Nanobody interface chemistry on a DUF2591 domain-containing protein

The site on this DUF2591 domain-containing protein posed a mixed chemical problem. Its strands and loops presented tryptophan rings, glutamates and arginines close together, along with glycines that left the backbone exposed. A binder had to cover nonpolar surface while accommodating charges of both signs. The binder here was a 118-residue nanobody, numbered sequentially along its chain rather than by an antibody scheme. All structures and binding effects described here came from computation, and none was measured.

Target sequence: MEDRELLELAAKASRQERSPAGDLWSNERGMLWNPLDDDGDALRLAIRLRLWLHVEEYSASARRAGGAWIGCEARLHGGIKAATRRAIVRAAAAIGKEM

Starting nanobody: QVQLVQSGGGLVQAGGSLRLSCAASVRISSISILGWYRQAPGKQRELVADIFRDGGTDYADSGKGRFTISRDNAKNTVYLQMNRLKPEDTAVYYCHAVSLGRRFIQAWGQGTQVTVSS

Folding the sequences together gives this model.
Amino acid sequence: MEDRELLELAAKASRQERSPAGDLWSNERGMLWNPLDDDGDALRLAIRLRLWLHVEEYSASARRAGGAWIGCEARLHGGIKAATRRAIVRAAAAIGKEM
Amino acid sequence: QVQLVQSGGGLVQAGGSLRLSCAASVRISSISILGWYRQAPGKQRELVADIFRDGGTDYADSGKGRFTISRDNAKNTVYLQMNRLKPEDTAVYYCHAVSLGRRFIQAWGQGTQVTVSS
């Protein structure tokens, strides 16, 4: 799944704000919303959806309550921080896909 | 690769109990997350319970208070104790393992049928 599609589905799940021009928007940062790239956007996404996180040294995983774990490897995503953000977004996108 | 071999299951009257077992081909003490899922005909597979390496647990609402996940590291086995079974618990039950090492690895057991008659 392409990152743009992941972000749109995650935004759907979390009812993310949009700018007047229609872009996904972070009111907290005053700029484009991107939980794949920004720790704060990812943390706020996880909090809003009440996601479960399980983070180890080399992999991270996330899920909704009652859902399956979705994991990301640090080696494939530029380190454990980026892998954790991606696991959060993938779990959020899975919620959005079901809506 | 982690192999998971399930046992238990079968037909039981409503109100009855069953214990499902799942033996792993690797030390379960090294597995990050062990769990049970179920799938009824025509429905999506859903979580029943997880148990984490530190002993923490999480339960889906459908079985909370009636189902207990546990593990025995010496026997390399994870269990699901199901009490006060209802016809809506009828499903194929799967054990599941997640390893969060350098690789993200997951494995599923073969499935076991649980049928709860009214």

Each design was made from the running best, initially the starting nanobody, and compared with it. Replacements were always in the nanobody.

The first design changed Phe104 to Ala in CDR3. The phenylalanine had rested against the target's Gly71 and Glu73 and made a backbone hydrogen bond to Glu73. With alanine in place, predicted binding fell sharply. No reliable bound structure emerged. A methyl group probably covered too little of this strand to hold the loop against it.

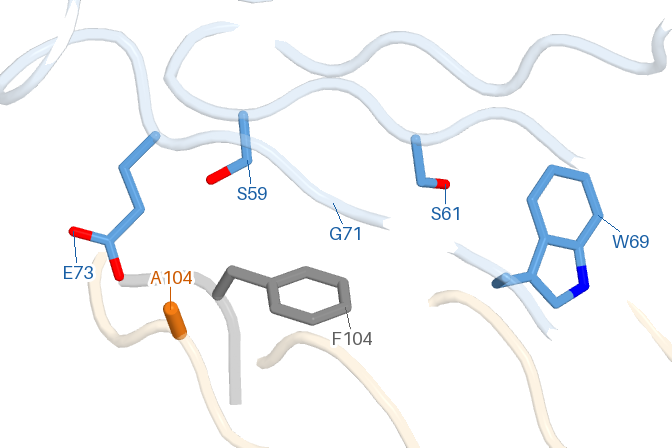
Phe104 to Ala, overlaid on the earlier pose, with the old side chain gray, the new one orange and target residues, including Gly71 and Glu73, blue. Each close-up shows one of several predicted models, with close polar atoms joined by dashes; the description keeps to bonds found in a majority of the models.

Ser32 to Tyr altered a CDR1 residue that had only grazed the target's His54 and Glu56. The mutant was expected to bind far less avidly than the running best. Its position on the target was uncertain, and the likely explanation was that a large ring did not fit where serine had sat.

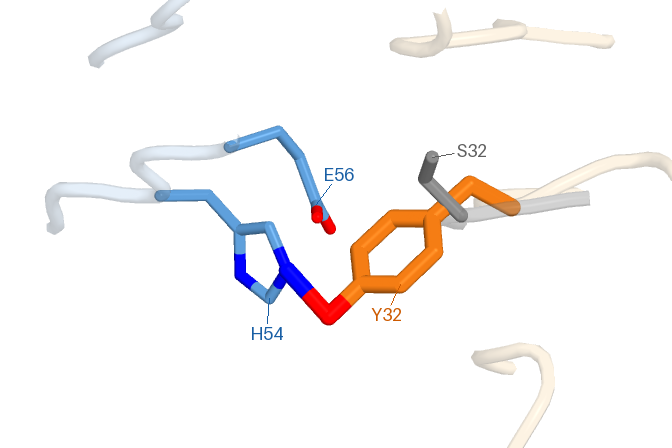
Ser32 to Tyr, with target residues His54 and Glu56.

Asp58 to Asn removed a charge from CDR2, where the aspartate had lain against the target's Trp52 and formed a salt bridge with its Arg63. The bottom line was improved predicted binding, and this design became the running best. Asparagine kept the Trp52 contact but gave up the salt bridge, and the nanobody's Asp50 lost a hydrogen bond to the target's Trp69. These losses did not explain the gain. Possibly a neutral amide was easier to bury beside tryptophan, with Asp50 still there to pair with Arg63.

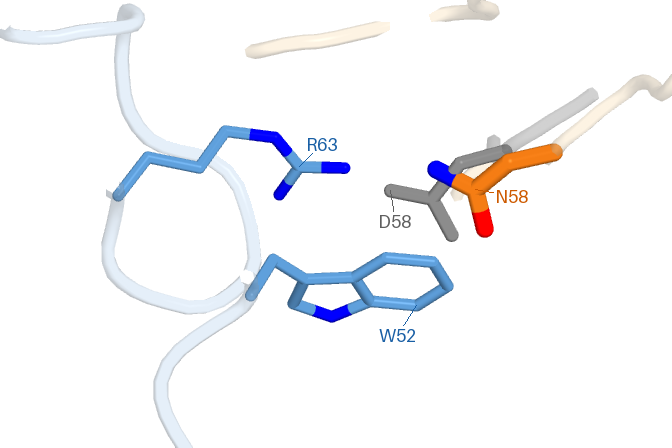
Asp58 to Asn, with target residues Trp52 and Arg63.

The next design combined Asn58 to Phe with Gly101 to Met. The asparagine had touched the target's Trp52, and the CDR3 glycine had hydrogen-bonded through its backbone to the target's Ser59. As far as predicted binding went, the pair was highly detrimental. The complex could not be modelled with confidence. Either added bulk might have crowded the interface, and their effects could not be separated.

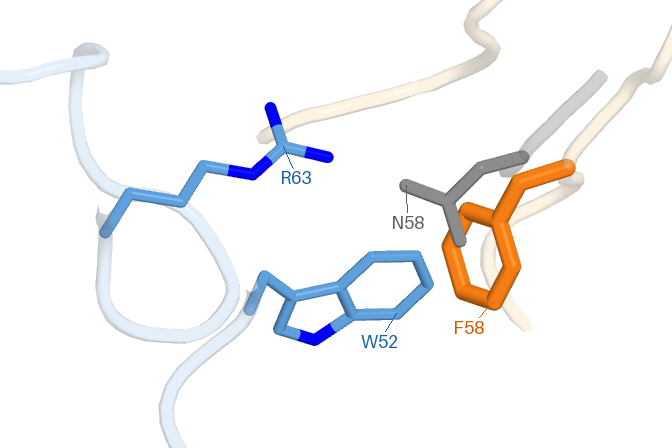
Asn58 to Phe, with target residues Trp52 and Arg63.

Val98 to Arg changed a CDR3 residue that had sat against the target's Trp69. With arginine there, computed binding dropped steeply. No dependable pose was found. Arginine can stack on tryptophan, but a long, charged chain probably could not occupy the compact nonpolar space that valine had filled.

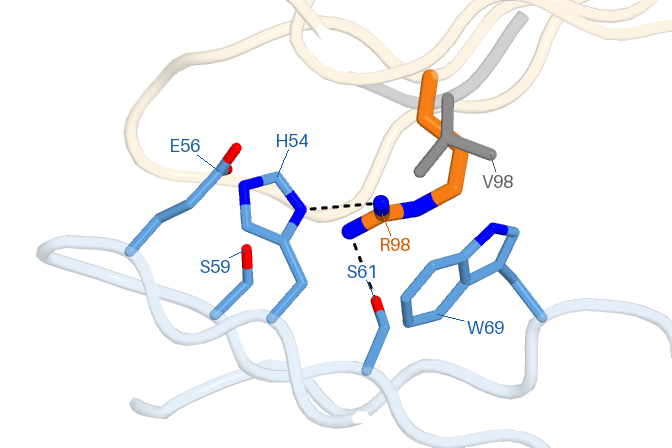
Val98 to Arg, with target residues including His54, Ser61 and Trp69.

Gly101 to Tyr was then paired with Phe104 to Thr. The glycine had bonded to the target's Ser59, and the phenylalanine had covered its Gly71 and Glu73. This mutant was predicted to bind much less avidly than the running best. Its placement was unresolved. Crowding at 101, lost coverage at 104 or both could have been responsible.

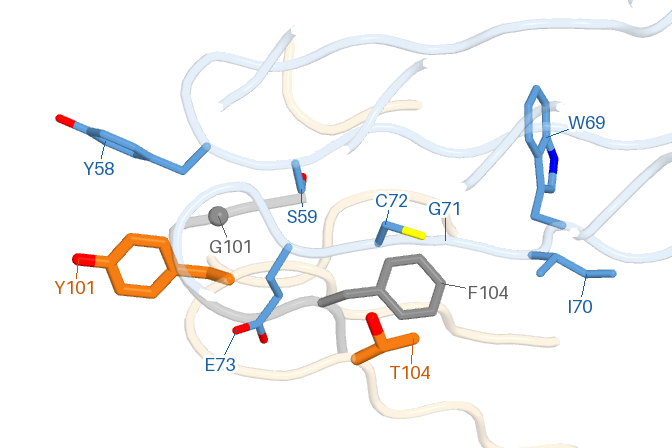
Phe104 to Thr and Gly101 to Tyr, with target residues including Ser59, Gly71 and Glu73.

Phe104 to Asn put a small amide in place of the ring lying over the target's Gly71 and Glu73. The net result was poorer predicted binding. Asparagine touched Gly71 and hydrogen-bonded to its backbone, but the Glu73 contacts disappeared and the nanobody shifted. Among other changes, its Ser32 and Tyr37 lost hydrogen bonds to the target, while its Asp54 gained a backbone bond to the target's Glu56 at the cost of bringing like charges together. The new polar contacts apparently did not make up for the original fit.

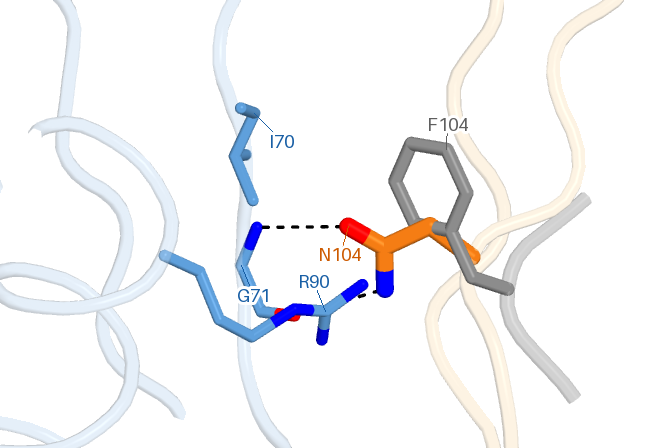
Phe104 to Asn, with the old binder overlaid on the new pose and target residues Ile70, Gly71 and Arg90.

Another design brought together Asp50 to Trp, Arg53 to Leu and Arg102 to Glu. In CDR2, Asp50 had formed a salt bridge with the target's Arg63, and Arg53 one with its Glu56. In CDR3, Arg102 had leaned on and hydrogen-bonded to the target's Tyr58. For binding, the combination was computed to be strongly detrimental. It yielded no trustworthy complex. Removing the CDR2 charge pairs was a plausible cause, although no replacement was tested alone.

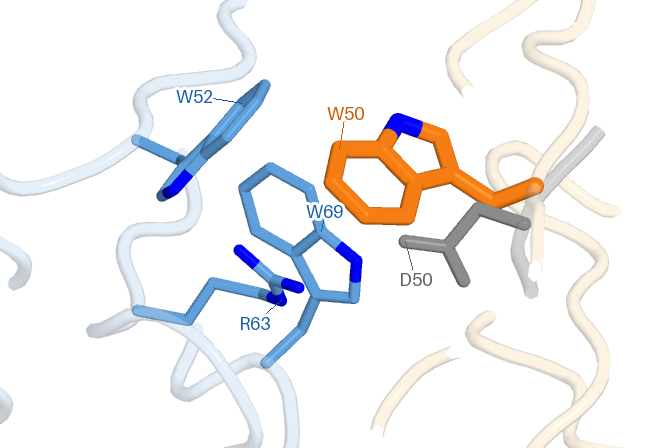
Asp50 to Trp, with target residues Trp52, Arg63 and Trp69.

Arg102 to Phe, on its own, replaced the side chain that had contacted and hydrogen-bonded to the target's Tyr58. With this replacement, predicted binding stayed about level, and the running best was retained. The phenylalanine left Tyr58 and settled against the target's Arg75. Aromatic rings pair well with arginine, so one useful contact may have been traded for another.

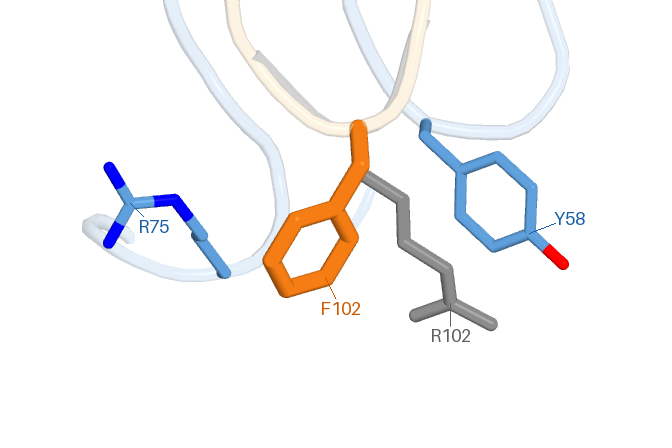
Arg102 to Phe, with target residues Tyr58 and Arg75.

Phe104 to Asp introduced a negative charge where the ring had met the target's Gly71 and Glu73. The mutant was expected to bind less avidly than the running best. In a shifted pose, aspartate touched the target's Cys72, hydrogen-bonded to its His77 and the Glu73 backbone, and formed a salt bridge with its Arg90. The nanobody's Asp50 regained its bond to Trp69 but lost Arg63, and framework Leu47 came away from the target's Gly66. Satisfying the new charge seemed to have cost contacts elsewhere.

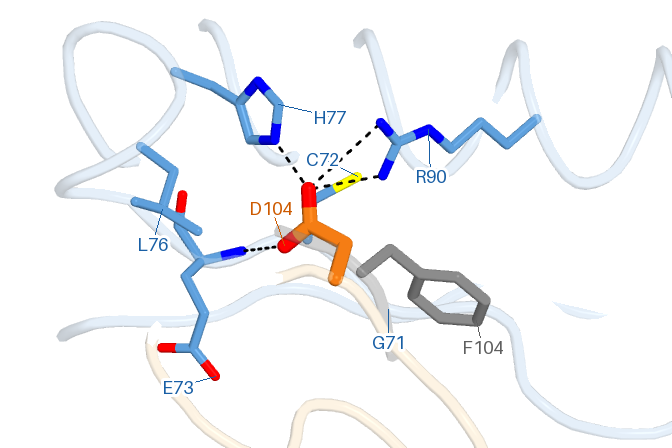
Phe104 to Asp, with the old binder overlaid on the new pose and target residues including Glu73, His77 and Arg90.

Asp50 to Glu came together with Gln106 to Arg. The aspartate had paired with the target's Arg63, while the CDR3 glutamine had only brushed its Trp69. On balance, predicted binding improved, and both replacements entered the running best. Glu50 kept the salt bridge and also hydrogen-bonded to Trp69, and Arg106 bonded to the Trp69 backbone. Longer reach may have helped at either position, but neither could be credited individually.

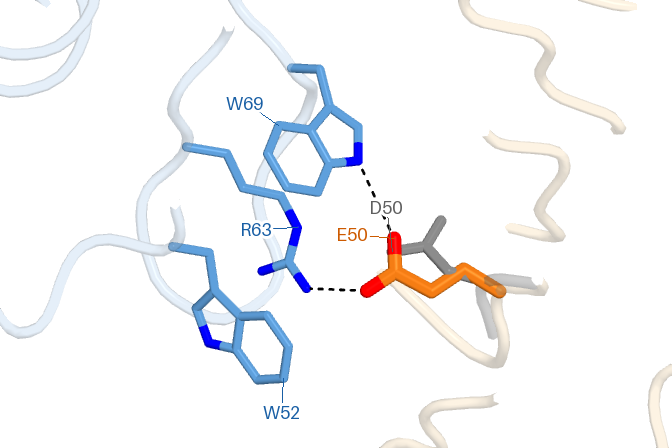
Asp50 to Glu, with target residues Trp52, Arg63 and Trp69.

Ser32 to Glu was combined with Phe104 to Leu. In the running best, the serine had hydrogen-bonded to the target's Glu56, and the phenylalanine had spanned its Ile70, Gly71 and Glu73. As far as modelled binding went, the pair was very harmful. No convincing bound arrangement appeared. Glutamate at 32 would have put a larger, negative side chain beside Glu56, a likely source of crowding and repulsion.

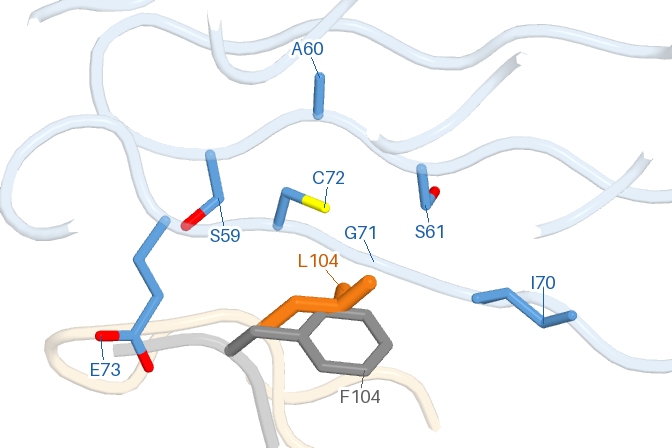
Phe104 to Leu, overlaid on the earlier pose, with target residues including Ile70, Gly71 and Glu73.

Phe104 to Leu was also made alone, again replacing the ring over the target's Ile70, Gly71 and Glu73. With only leucine introduced, predicted binding fell. Leucine preserved the Gly71 and Glu73 contacts, including the backbone hydrogen bond, and the nanobody's Arg102 gained a bond to the target's Tyr58. However, leucine did not reach Ile70, which may have explained the decline. The milder outcome implicated Glu32 in the preceding design's larger loss.

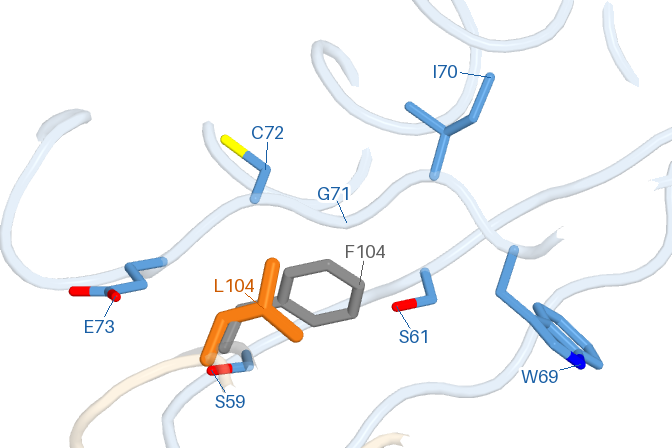
Phe104 to Leu, with target residues including Trp69, Ile70, Gly71 and Glu73.

Arg106 to Tyr exchanged the residue that had hydrogen-bonded to the backbone of the target's Trp69. The mutant was predicted to bind far less avidly than the running best. Tyrosine kept that bond, and the nanobody's Leu100 gained contact with the target's Ser61, but the nanobody's Phe52 lost contact with Trp69. A rigid ring may have disturbed the fit around Trp69, though these modest changes did not fully explain so large a drop.

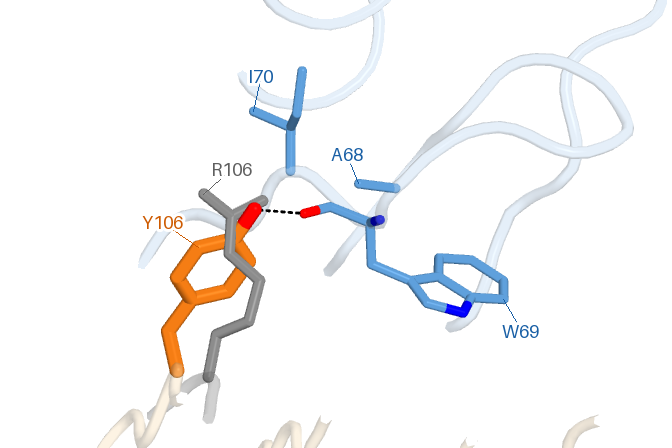
Arg106 to Tyr, with target residues Ala68, Trp69 and Ile70.

Gly101 to Asp was paired with Phe104 to Gln. The glycine's backbone had bonded to the target's Ser59, and the ring had covered the target strand at Ile70, Gly71 and Glu73. The upshot was much poorer predicted binding. No pose could be assigned reliably. Loss of nonpolar coverage was a plausible cause, as was giving the glycine position a side chain.

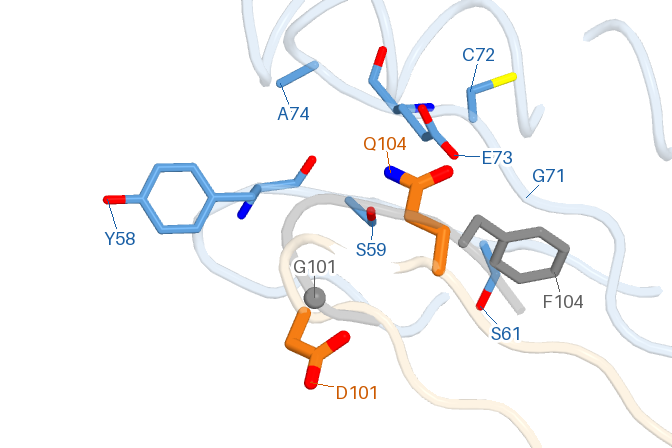
Phe104 to Gln and Gly101 to Asp, overlaid on the earlier pose, with target residues including Ser59, Gly71 and Glu73.

A further design carried Phe52 to His, Arg53 to Ser and Arg103 to Met. Phe52 had pressed against the target's His54 and Trp69, Arg53 had paired with its Glu56, and Arg103 had sat near its like-charged Arg75. For predicted binding, the set was severely detrimental. Histidine made only glancing contact, and serine made none that lasted. Met103 touched the target's Glu73, while the nanobody's Phe104 stopped resting on that residue and Ser32 lost its bond to Glu56. The nanobody's His96 gained contact with Trp69. Any relief of repulsion at 103 was probably outweighed by the CDR2 losses.

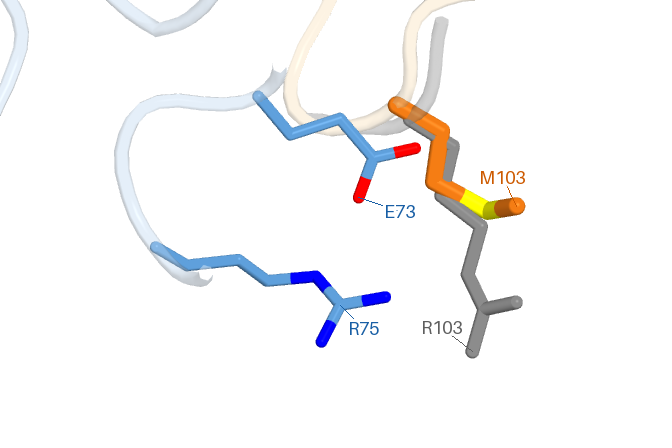
Arg103 to Met, with target residues Glu73 and Arg75.

Gly56 to Ile, Phe104 to Leu and Arg106 to Met were made together. The CDR2 glycine had had no lasting target contact, Phe104 had covered the target's Ile70, Gly71 and Glu73, and Arg106 had bonded to its Trp69 backbone. With these replacements in place, predicted binding rose, and all were carried into the running best. Ile56 likewise stayed clear of the target. Leu104 retained the Gly71 and Glu73 contacts, Met106 lay against Trp69 and Ile70, and Arg102 gained a hydrogen bond to the target's Tyr58. Since leucine alone had been unfavorable, the gain presumably depended on its partners. Methionine may have covered the Ile70 surface that leucine vacated, although an indirect effect of Ile56 could not be excluded.

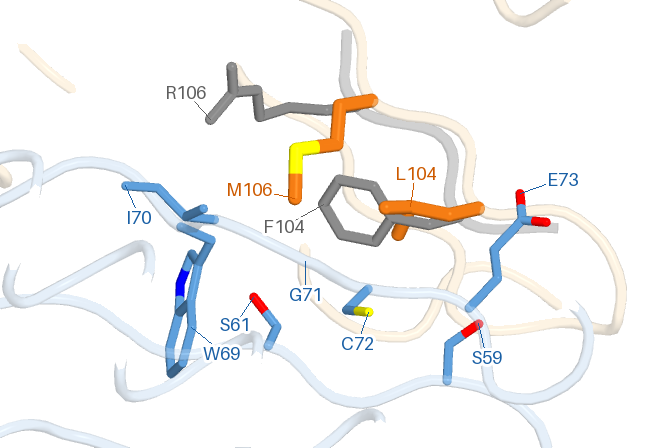
Phe104 to Leu and Arg106 to Met, with target residues including Trp69, Ile70, Gly71 and Glu73.

That design was the overall best, with a confidently modelled interface and far better predicted binding than the start. It carried Asp50 to Glu, Gly56 to Ile, Asp58 to Asn, Phe104 to Leu and Gln106 to Met.

Final nanobody: QVQLVQSGGGLVQAGGSLRLSCAASVRISSISILGWYRQAPGKQRELVAEIFRDGITNYADSGKGRFTISRDNAKNTVYLQMNRLKPEDTAVYYCHAVSLGRRLIMAWGQGTQVTVSS

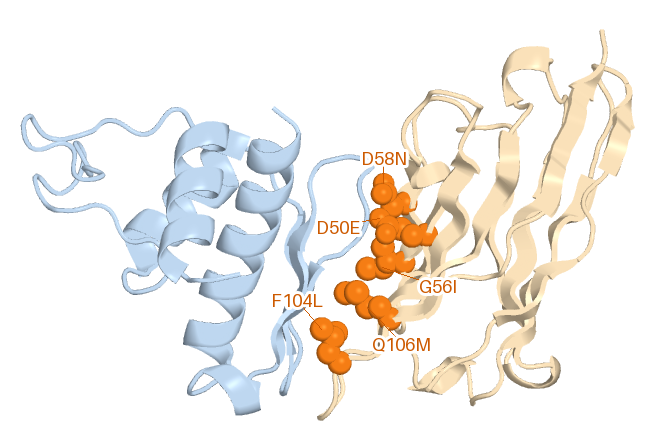
The whole final complex, with the target pale blue, the nanobody pale orange and side chains that differ from the start shown as orange spheres.

Overall, the predictions favored nonpolar coverage of the target's Trp69 and the adjoining strand. The nanobody's Ile33, Phe52, Val98 and Met106 surrounded that tryptophan, and framework Tyr37, Leu47 and Trp108 held the target loop from Gly66 to Ala68. Position 104 did best with a sizeable hydrophobic side chain, either phenylalanine or, alongside Met106 and Ile56, leucine. The favored polar arrangement was an acid at nanobody position 50 facing Arg63, arginine at 53 facing Glu56, a small serine at 32 and a neutral amide at 58 against the target's Trp52. Position 102 tolerated arginine or phenylalanine.

The predictions disfavored small or polar residues at 104, larger residues at 32, arginine at 98 and tyrosine at 106. They also supported keeping Gly101 and its backbone bond to the target's Ser59, although that glycine, like Phe52 and Arg53, was only ever replaced in combination with other changes.